# Fitting an antibody to a rhodanese-related sulfurtransferase

An arginine near the N-terminus of a rhodanese-related sulfurtransferase from Saprospirales lay between the heavy and light chains of an antibody Fv, surrounded by aromatic side chains. All structures and outcomes described here came from computational prediction and assessment of the interface, and none was measured.

Target: MQESPPSCPIPRWQLLKQELKNVGPEEFDHLRAAAEKGTLIDVRSEAEYGDFHLEGARNINYLGPNFLEEMDRLDPDKTYLVYCRSGRRSVRACTLMKNAGLKNLVHLDGGINAYAE

Starting design: VH: QVQLVESGGGVVRPGRSLRLSCAASGFTFRLYEMNWVRQAPGKGLEWVAYIYAGKSIIYYRDSVKGRFTISRDDSKNTLYLQMNSLRTEDTAVYYCARGASFLYPPPHYDYGSAVWGLGTTVTVSS VL: DIVMTQSPLSLSVTPGEPASISCRSSQSVLEDDDDYFLDWYLQKPGHSPQLLIYLLSNRASGVPDRFSGSGSGTEYTLKISRVEAEDVGVYYCMQSYYLPFTFGQGTKLEIK

Predicted structure:
């Protein structure tokens, strides 16, 4: 268990992020080129997904009513690549997926916005 | 129906220990981060400790760090607070709380239905 | 720690009149330009705290629409459009963005 140093408050999402495998866009692109079909997960809204999304991504909306049911249907033996717009929703989504037994997760740090840097 | 029931409070002398328990029902306990919050007589609310759903992140207020231990047993739907080296300043009603957790998506789950128990009283006096 | 400062600490209101309670945070509790992790609780005499407002402006289940929350930056406000006798108690703001979570000092609301 990690405890924060006493000198500064830390956003809760940053503590959750520390428990994830976070990668930048270059490494994410490398990994998704070799990914199994259906294992690239876009947790943005259906509207965001419909406007554009990474090639081959499956939409499972983090804010949707069925998010937890969709997570329970995923194969826990597979590796999943997870992203959103800025990386905040996807940290929360990965946290829930990990708690549901999906332990092979790769998170795009900074979301698809990181590609514009 | 969502319920949190605390137990284990009592009257003890300074330097002694108590273990608080919080029995949870009516929700999928293992998916929620949990908190202990206390209220000294006639005073305001004070957050004490936090435990993440995965048990890997635990955070304490500075005044209890090293003396209190938060833990959970997901198979028993129970949250614990082990309180060692108790001081008179620890005298309070202790609440078990499922806060407005951001782990669940806010619009579609229990986010807007934060639940607090009725509390259990700890009195530390000589 | 993020300091949450409430004002006033005590408020005496004639039934049917509006009331307003302010809460100021020492840092913004806004996540990613979307949600302020700022909640309001009411603790009625002899009871445990109950959630009124979550994420700045959303009413919890069963909370009357005379309660509303608003704010921006580091300044947040709870408003009661028409105070009723059942609104007596102590109101707390709380931030849950930073660890440790912190509460305001409380605002005691009484009926004149």
């Amino acid at each position: 268990m990690q405890e924060s140093p006493p000198s500064c408050p830390i956003p809760r999402w940053q503590l959750l992020k520390q428990e994830l495998k976070n990668v930048g866009p270059e490494e994410f692109d490398h990994l998704r080129a070799a990914a199994e079909k259906g294992t690239l997960i876009d947790v943005r809204s259906e509207a965001e997904y419909g406007d554009f999304h990474l090639e081959g991504a499956r939409n499972i909306n983090y804010l949707g009513p069925n998010f937890l049911e969709e997570m329970d249907r995923l194969d826990p033996d597979k590796t999943y690549l997870v992203y959103c717009r800025s990386g905040r929703r996807s940290v929360r989504a990965c946290t829930l997926m990990k708690n549901a037994g999906l332990k092979n997760l790769v998170h795009l740090d900074g979301g698809i916005n990181a590609y514009a840097e | 129906q969502v319920q949190l029931v605390e137990s284990g409070g009592g009257v003890v002398r300074p330097g002694r220990s108590l273990r608080l328990s919080c029995a949870a029902s009516g929700f999928t306990f293992r998916l929620y981060e949990m908190n202990w919050v206390r209220q000294a007589p006639g005073k305001g609310l004070e957050w004490v400790a936090y435990i993440y759903a995965g048990k890997s992140i635990i955070y304490y207020r500075d005044s209890v760090k090293g003396r209190f231990t938060i833990s959970r047993d997901d198979s028993k739907n129970t949250l614990y607070l082990q309180m060692n080296s108790l001081r008179t300043e620890d005298t309070a009603v202790y609440y078990c709380a499922r806060g407005a957790s951001f782990l669940y998506p806010p619009p579609h789950y229990d986010y807007g239905s934060a639940v607090w128990g009725l509390g259990t009283t700890v009195t530390v006096s000589s | 720690d993020i300091v949450m400062t409430q004002s006033p600490l005590s408020l005496s209101v004639t039934p049917g009149e509006p009331a307003s309670i302010s809460c100021r945070s020492s840092q913004s509790v806004l996540e990613d330009d979307d949600d302020y992790f700022l909640d309001w609780y009411l603790q009625k005499p002899g009871h445990s705290p109950q959630l009124l407002i979550y994420l700045l402006s959303n009413r919890a289940s069963g909370v009357p629409d005379r309660f509303s929350g608003s704010g921006s930056g580091t300044e947040y406000t709870l408003k009661i459009s028409r105070v009723e006798a059942e609104d007596v108690g102590v109101y707390y703001c709380m931030q849950s963005y930073y660890l440790p979570f912190t509460f305001g000092q409380g605002t005691k609301l009484e009926i004149k």

Numbering is sequential along each chain, and residues not marked heavy or light belong to the target. The arginine, R12, formed a salt bridge with heavy E33 and rested against heavy Y50, heavy F102 and light F101. Each variant was built on, and compared with, the best design so far, called the working design.

## Light CDR3 and the heavy-chain loops

Heavy S56T + light Y97I + light L99V was predicted to be damaging. Originally, heavy S56 hydrogen-bonded to E19, while the backbones of light Y97 and light L99 paired with those of R12 and I10. Beta-branched side chains may have disturbed that pairing, but the variant could not be placed reliably on the target, so its contacts were unknown.

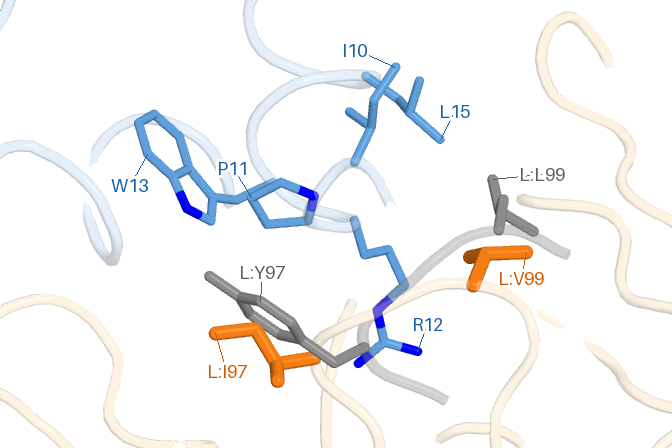
Light Y97I + light L99V beside target I10, P11, R12, W13 and L15, with old side chains gray, new ones orange and target residues blue. Each close-up shows one of several predicted models, with close polar atoms joined by dashes; only those that persist from model to model count as bonds in the text.

The prediction tolerated heavy R30S + heavy Y104F + light D34E, and the working design stayed unchanged. Heavy F104 kept the contact with L68 and added L96, suggesting that these leucines had no need of a hydroxyl. Light E34 gained a salt bridge to R85 without net benefit, and heavy S30 only grazed N99.

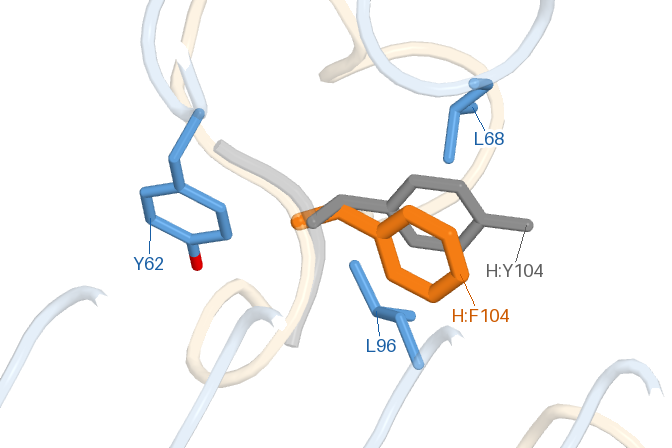
Heavy Y104F with target Y62, L68 and L96.

Heavy S56N + heavy P105N ranked level and was set aside. Heavy N56 preserved the hydrogen bond to E19 and also lay against it. Heavy N105 gave up the proline's packing on Y62 and L96, a loss that was apparently minor or offset.

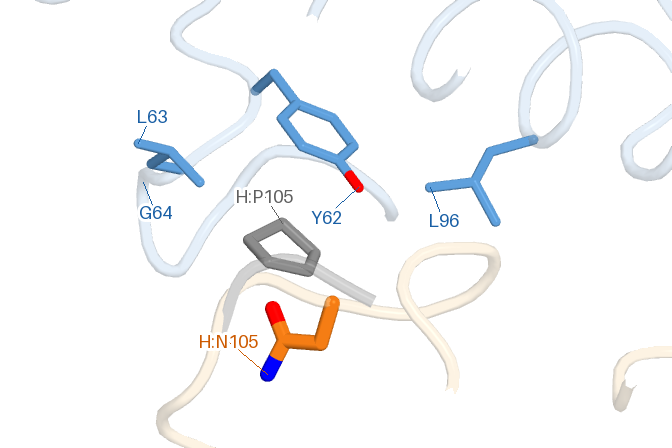
Heavy P105N near target Y62, L63, G64 and L96.

Heavy G54N + light Q27M + light Y97L came out behind. Heavy N54 gained a hydrogen bond to N99, and light M27 settled against P9. Light L97 held P11 and the R12 backbone but lost the tyrosine's packing and hydrogen bond with W13, while light L99 lost its backbone bond to I10. These central losses probably outweighed the peripheral gains.

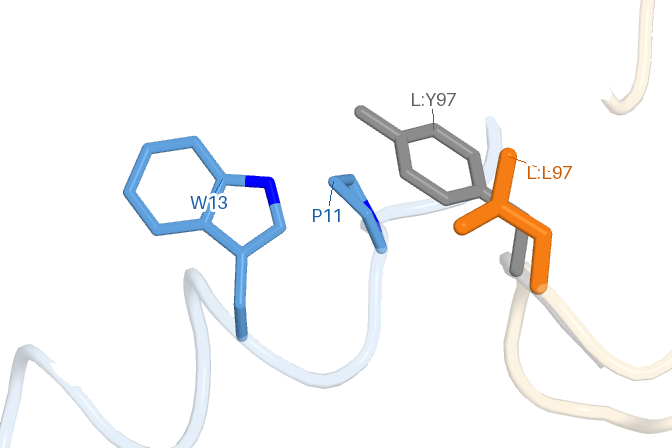
Light Y97L beside target P11 and W13.

Heavy Y52F + light F37L was tolerated but not adopted. Heavy F52 covered L16 and T95 as the tyrosine had, so the ring seemed sufficient. Light L37, like its predecessor, only brushed R12 and R92.

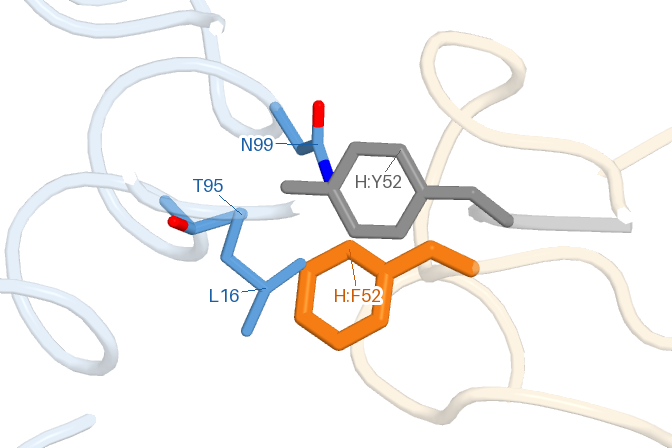
Heavy Y52F with target L16, T95 and N99.

Heavy F102L + light S96R + light Y97R ranked worse. The binder shifted, and heavy L102 lay on T95 and L96, whereas the phenylalanine had met R12, L16 and R92. Light R96 lost the backbone hydrogen bond to R12, and light R97 no longer held P11 or W13. Removing rings while adding positive charge near R12 plausibly cost more than new salt bridges from heavy D110 to R12 and R92 repaid.

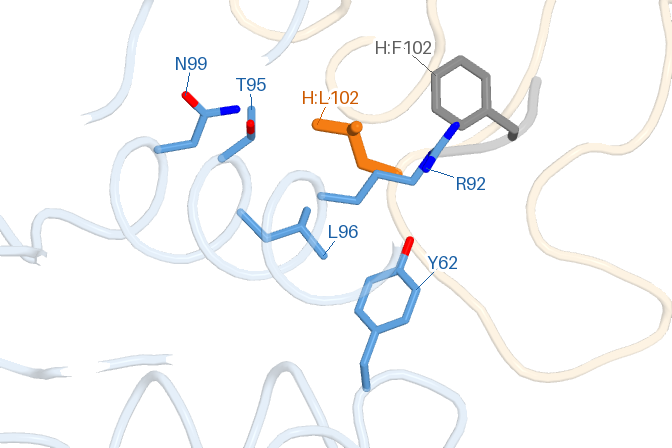
Heavy F102L near target Y62, R92, T95 and L96, with the old binder laid onto the new pose.

## The helical face

Heavy L31K + heavy I57A + light D35E came out ahead and became the working design. Heavy I57 had spanned L15, L16 and E19; the alanine touched only L15, which heavy Y50 now also reached. The smaller side chain may have eased the fit against this helix. Heavy K31 remained marginal at N99 and light E35 made no lasting contact, so the contacts did not settle which edit helped.

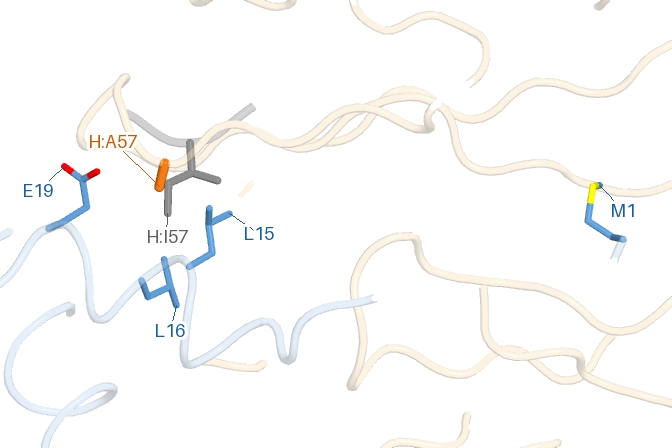
Heavy I57A beside target L15, L16 and E19.

Heavy R30G + heavy Y104D + light F37R was predicted to be damaging. Heavy D104 traded packing on L68 and L96 for a salt bridge with R92, and light R37 brought positive charge close to R12 and R92. Heavy G30 lacked the hydrogen bond that the arginine by now made to the N99 backbone. The binder moved, and heavy F102 left R12, W13 and L16. Repulsion and lost hydrophobic cover were likely causes.

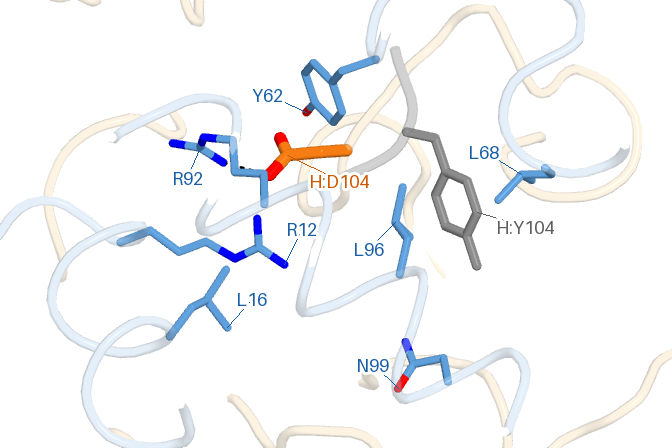
Heavy Y104D with target residues including L68, R92 and L96.

Heavy R30S + heavy K31N made no clear difference and was not kept. Heavy S30 dropped the bond to the N99 backbone, while heavy N31 still only skimmed that residue. Elsewhere, heavy D62 gained a bond to the S7 backbone and heavy H108 lost its bond to the P65 backbone. The edge near N99 appeared permissive.

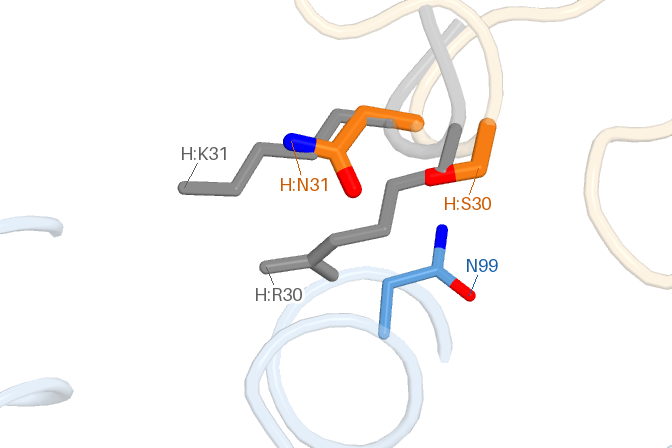
Heavy R30S + heavy K31N near target N99.

## The arginine patch and the rim

Light E31F + light F37Y + light S96T fell behind in the prediction. Light F31 lay against R88 and R92 but could not keep the glutamate's salt bridge to R92. Light Y37 gained a hydrogen bond to R92, and light T96 retained the backbone bond to R12. The lost charge pair or extra bulk near R12 may have been responsible, though the contacts gave no clear answer.

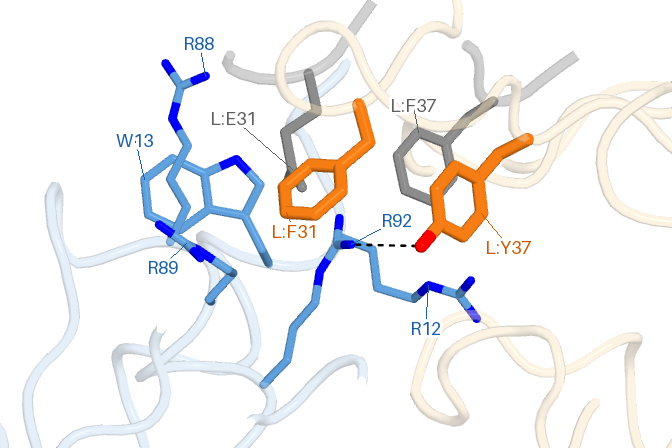
Light E31F + light F37Y among target R12, W13, R88, R89 and R92.

Heavy K31D + heavy A57I + heavy P105N ranked worse. With heavy I57 back against L15 and E19, heavy Y50 lost L15, consistent with crowding by the isoleucine. Heavy N105 surrendered Y62 and L63, heavy D31 made no lasting contact, and heavy F102 left W13. New salt bridges from light D34 to R85 and R89 did not compensate. Because heavy P105N had been tolerated earlier, the other edits were likelier causes.

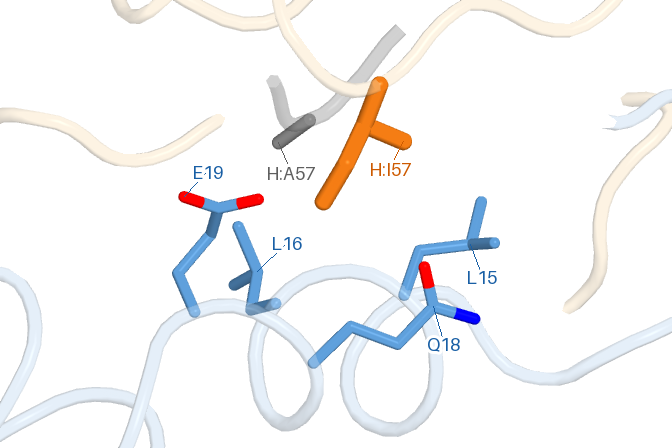
Heavy A57I beside target L15, L16, Q18 and E19.

Heavy A57S + heavy I58P + light D34E came out even, leaving the working design in place. Both edited heavy residues lost touch with L15, as did heavy Y50, so that contact alone seemed not to decide the ranking. Light E34 formed a salt bridge with R89 but also approached E48, and attraction and repulsion may have cancelled.

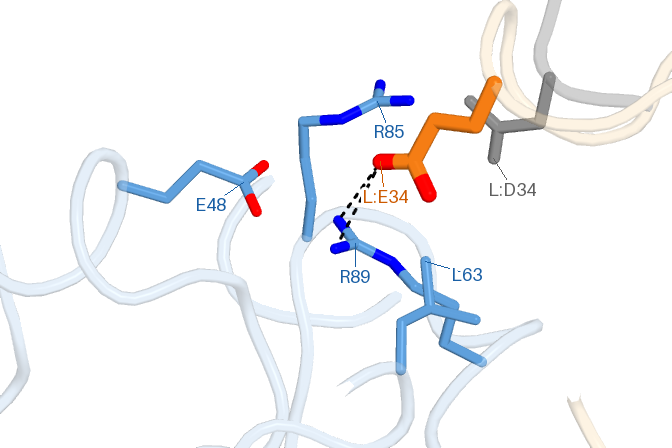
Light D34E near target E48, L63, R85 and R89.

## Around R12 and W13

Heavy Y52N + heavy F102R + light L99R ranked far worse. No reliable complex emerged. The original side chains had together covered R12, W13, L15, L16, R92 and T95. Replacing them probably stripped the interface of its hydrophobic core while setting arginines against arginines, although each edit's share was unknown.

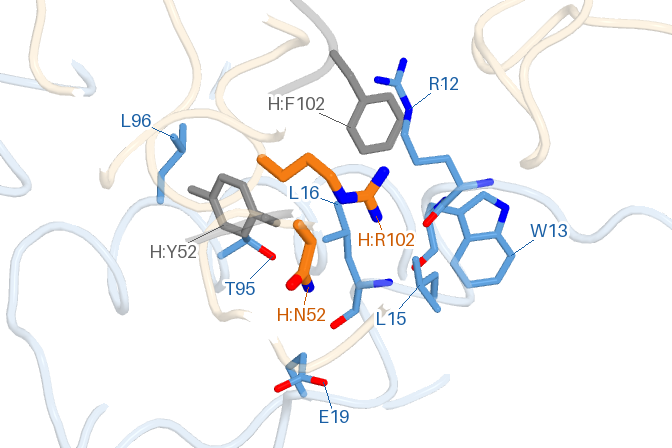
Heavy F102R + heavy Y52N near target R12, W13, L16 and T95, with the variant laid onto the earlier design's pose.

Heavy A53G + light E31Y was predicted to be advantageous, and both edits were carried forward. Light Y31 gave up the salt bridge to R92 but packed against W13, R88 and R92, as suits a ring that can lie along flat guanidinium groups. Heavy G53 made no lasting contact, while heavy F102 gained a backbone hydrogen bond to R92 and light S96 a further bond to R12. The salt bridge was therefore dispensable. The earlier light F31 had not reached W13, which might explain the contrast, but its companion edits also differed.

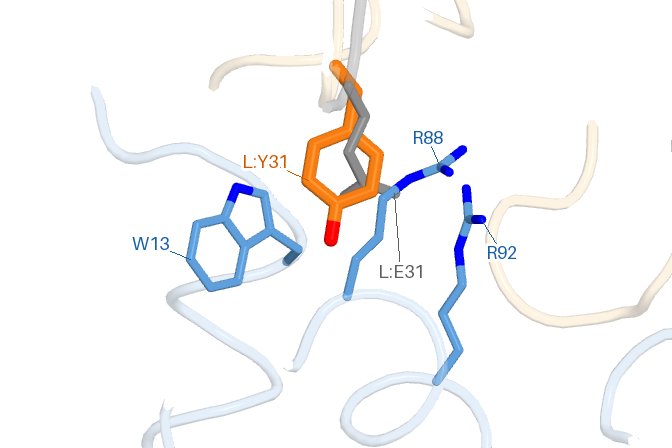
Light E31Y with target W13, R88 and R92.

Heavy K55N + heavy A100P + light D34E ranked better and was adopted. Heavy A100 had only grazed R12, whereas the backbone of heavy P100 hydrogen-bonded to it. Proline restricts the backbone and may have held its carbonyl toward the arginine. Neither of the other positions made lasting contact before or after, though their edits lowered the binder's net charge, which might suit this basic site.

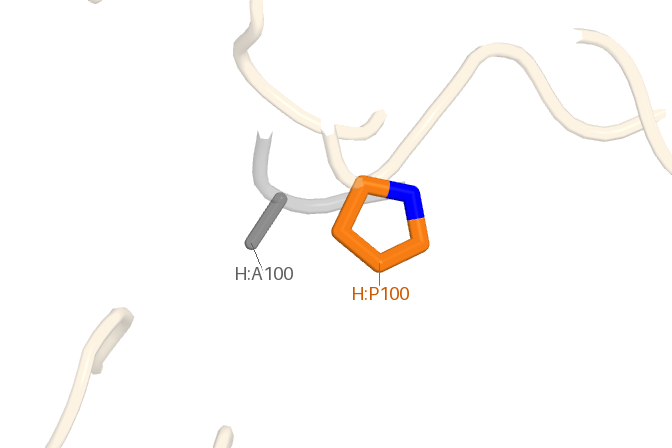
Heavy A100P, with no target residue close enough to be drawn.

## The whole interface

That variant was the best overall, ranking far better than the start with a confidently predicted interface. It carried heavy L31K + A53G + K55N + I57A + A100P and light E31Y + D34E + D35E. In its model, light E35 formed a salt bridge with R92.

Final design: VH: QVQLVESGGGVVRPGRSLRLSCAASGFTFRKYEMNWVRQAPGKGLEWVAYIYGGNSAIYYRDSVKGRFTISRDDSKNTLYLQMNSLRTEDTAVYYCARGPSFLYPPPHYDYGSAVWGLGTTVTVSS VL: DIVMTQSPLSLSVTPGEPASISCRSSQSVLYDDEEYFLDWYLQKPGHSPQLLIYLLSNRASGVPDRFSGSGSGTEYTLKISRVEAEDVGVYYCMQSYYLPFTFGQGTKLEIK

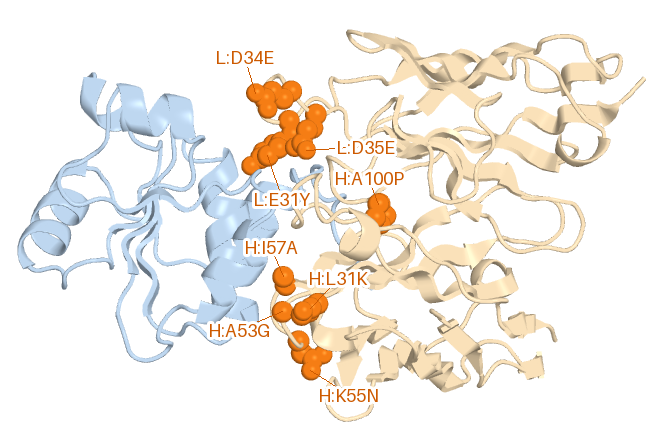
The final complex, with the target pale blue, the binder pale orange and side chains that differ from the start as orange spheres.

Since edits always came in groups, preferences at single positions remained inferences. The predictions favored enclosing R12 with an acid at heavy 33, aromatic rings at heavy 50, heavy 102 and light 101, and backbone hydrogen bonds from heavy P100 and light S96. They favored keeping light Y97 against W13, and light L99 against L15 with its backbone paired to I10. On the surface formed by L16, L68, T95 and L96, the best design kept heavy L103, and either tyrosine or phenylalanine served at heavy 52 and heavy 104. A small residue suited heavy 57, and tyrosine suited light 31.

The predictions disfavored variants that put arginine near R12 and R92, replaced light Y97, light L99 or heavy F102, or exchanged the rings at heavy 52 and heavy 104 for small polar groups. Extra salt bridges at the rim brought no evident gain and did not make up for a disturbed core.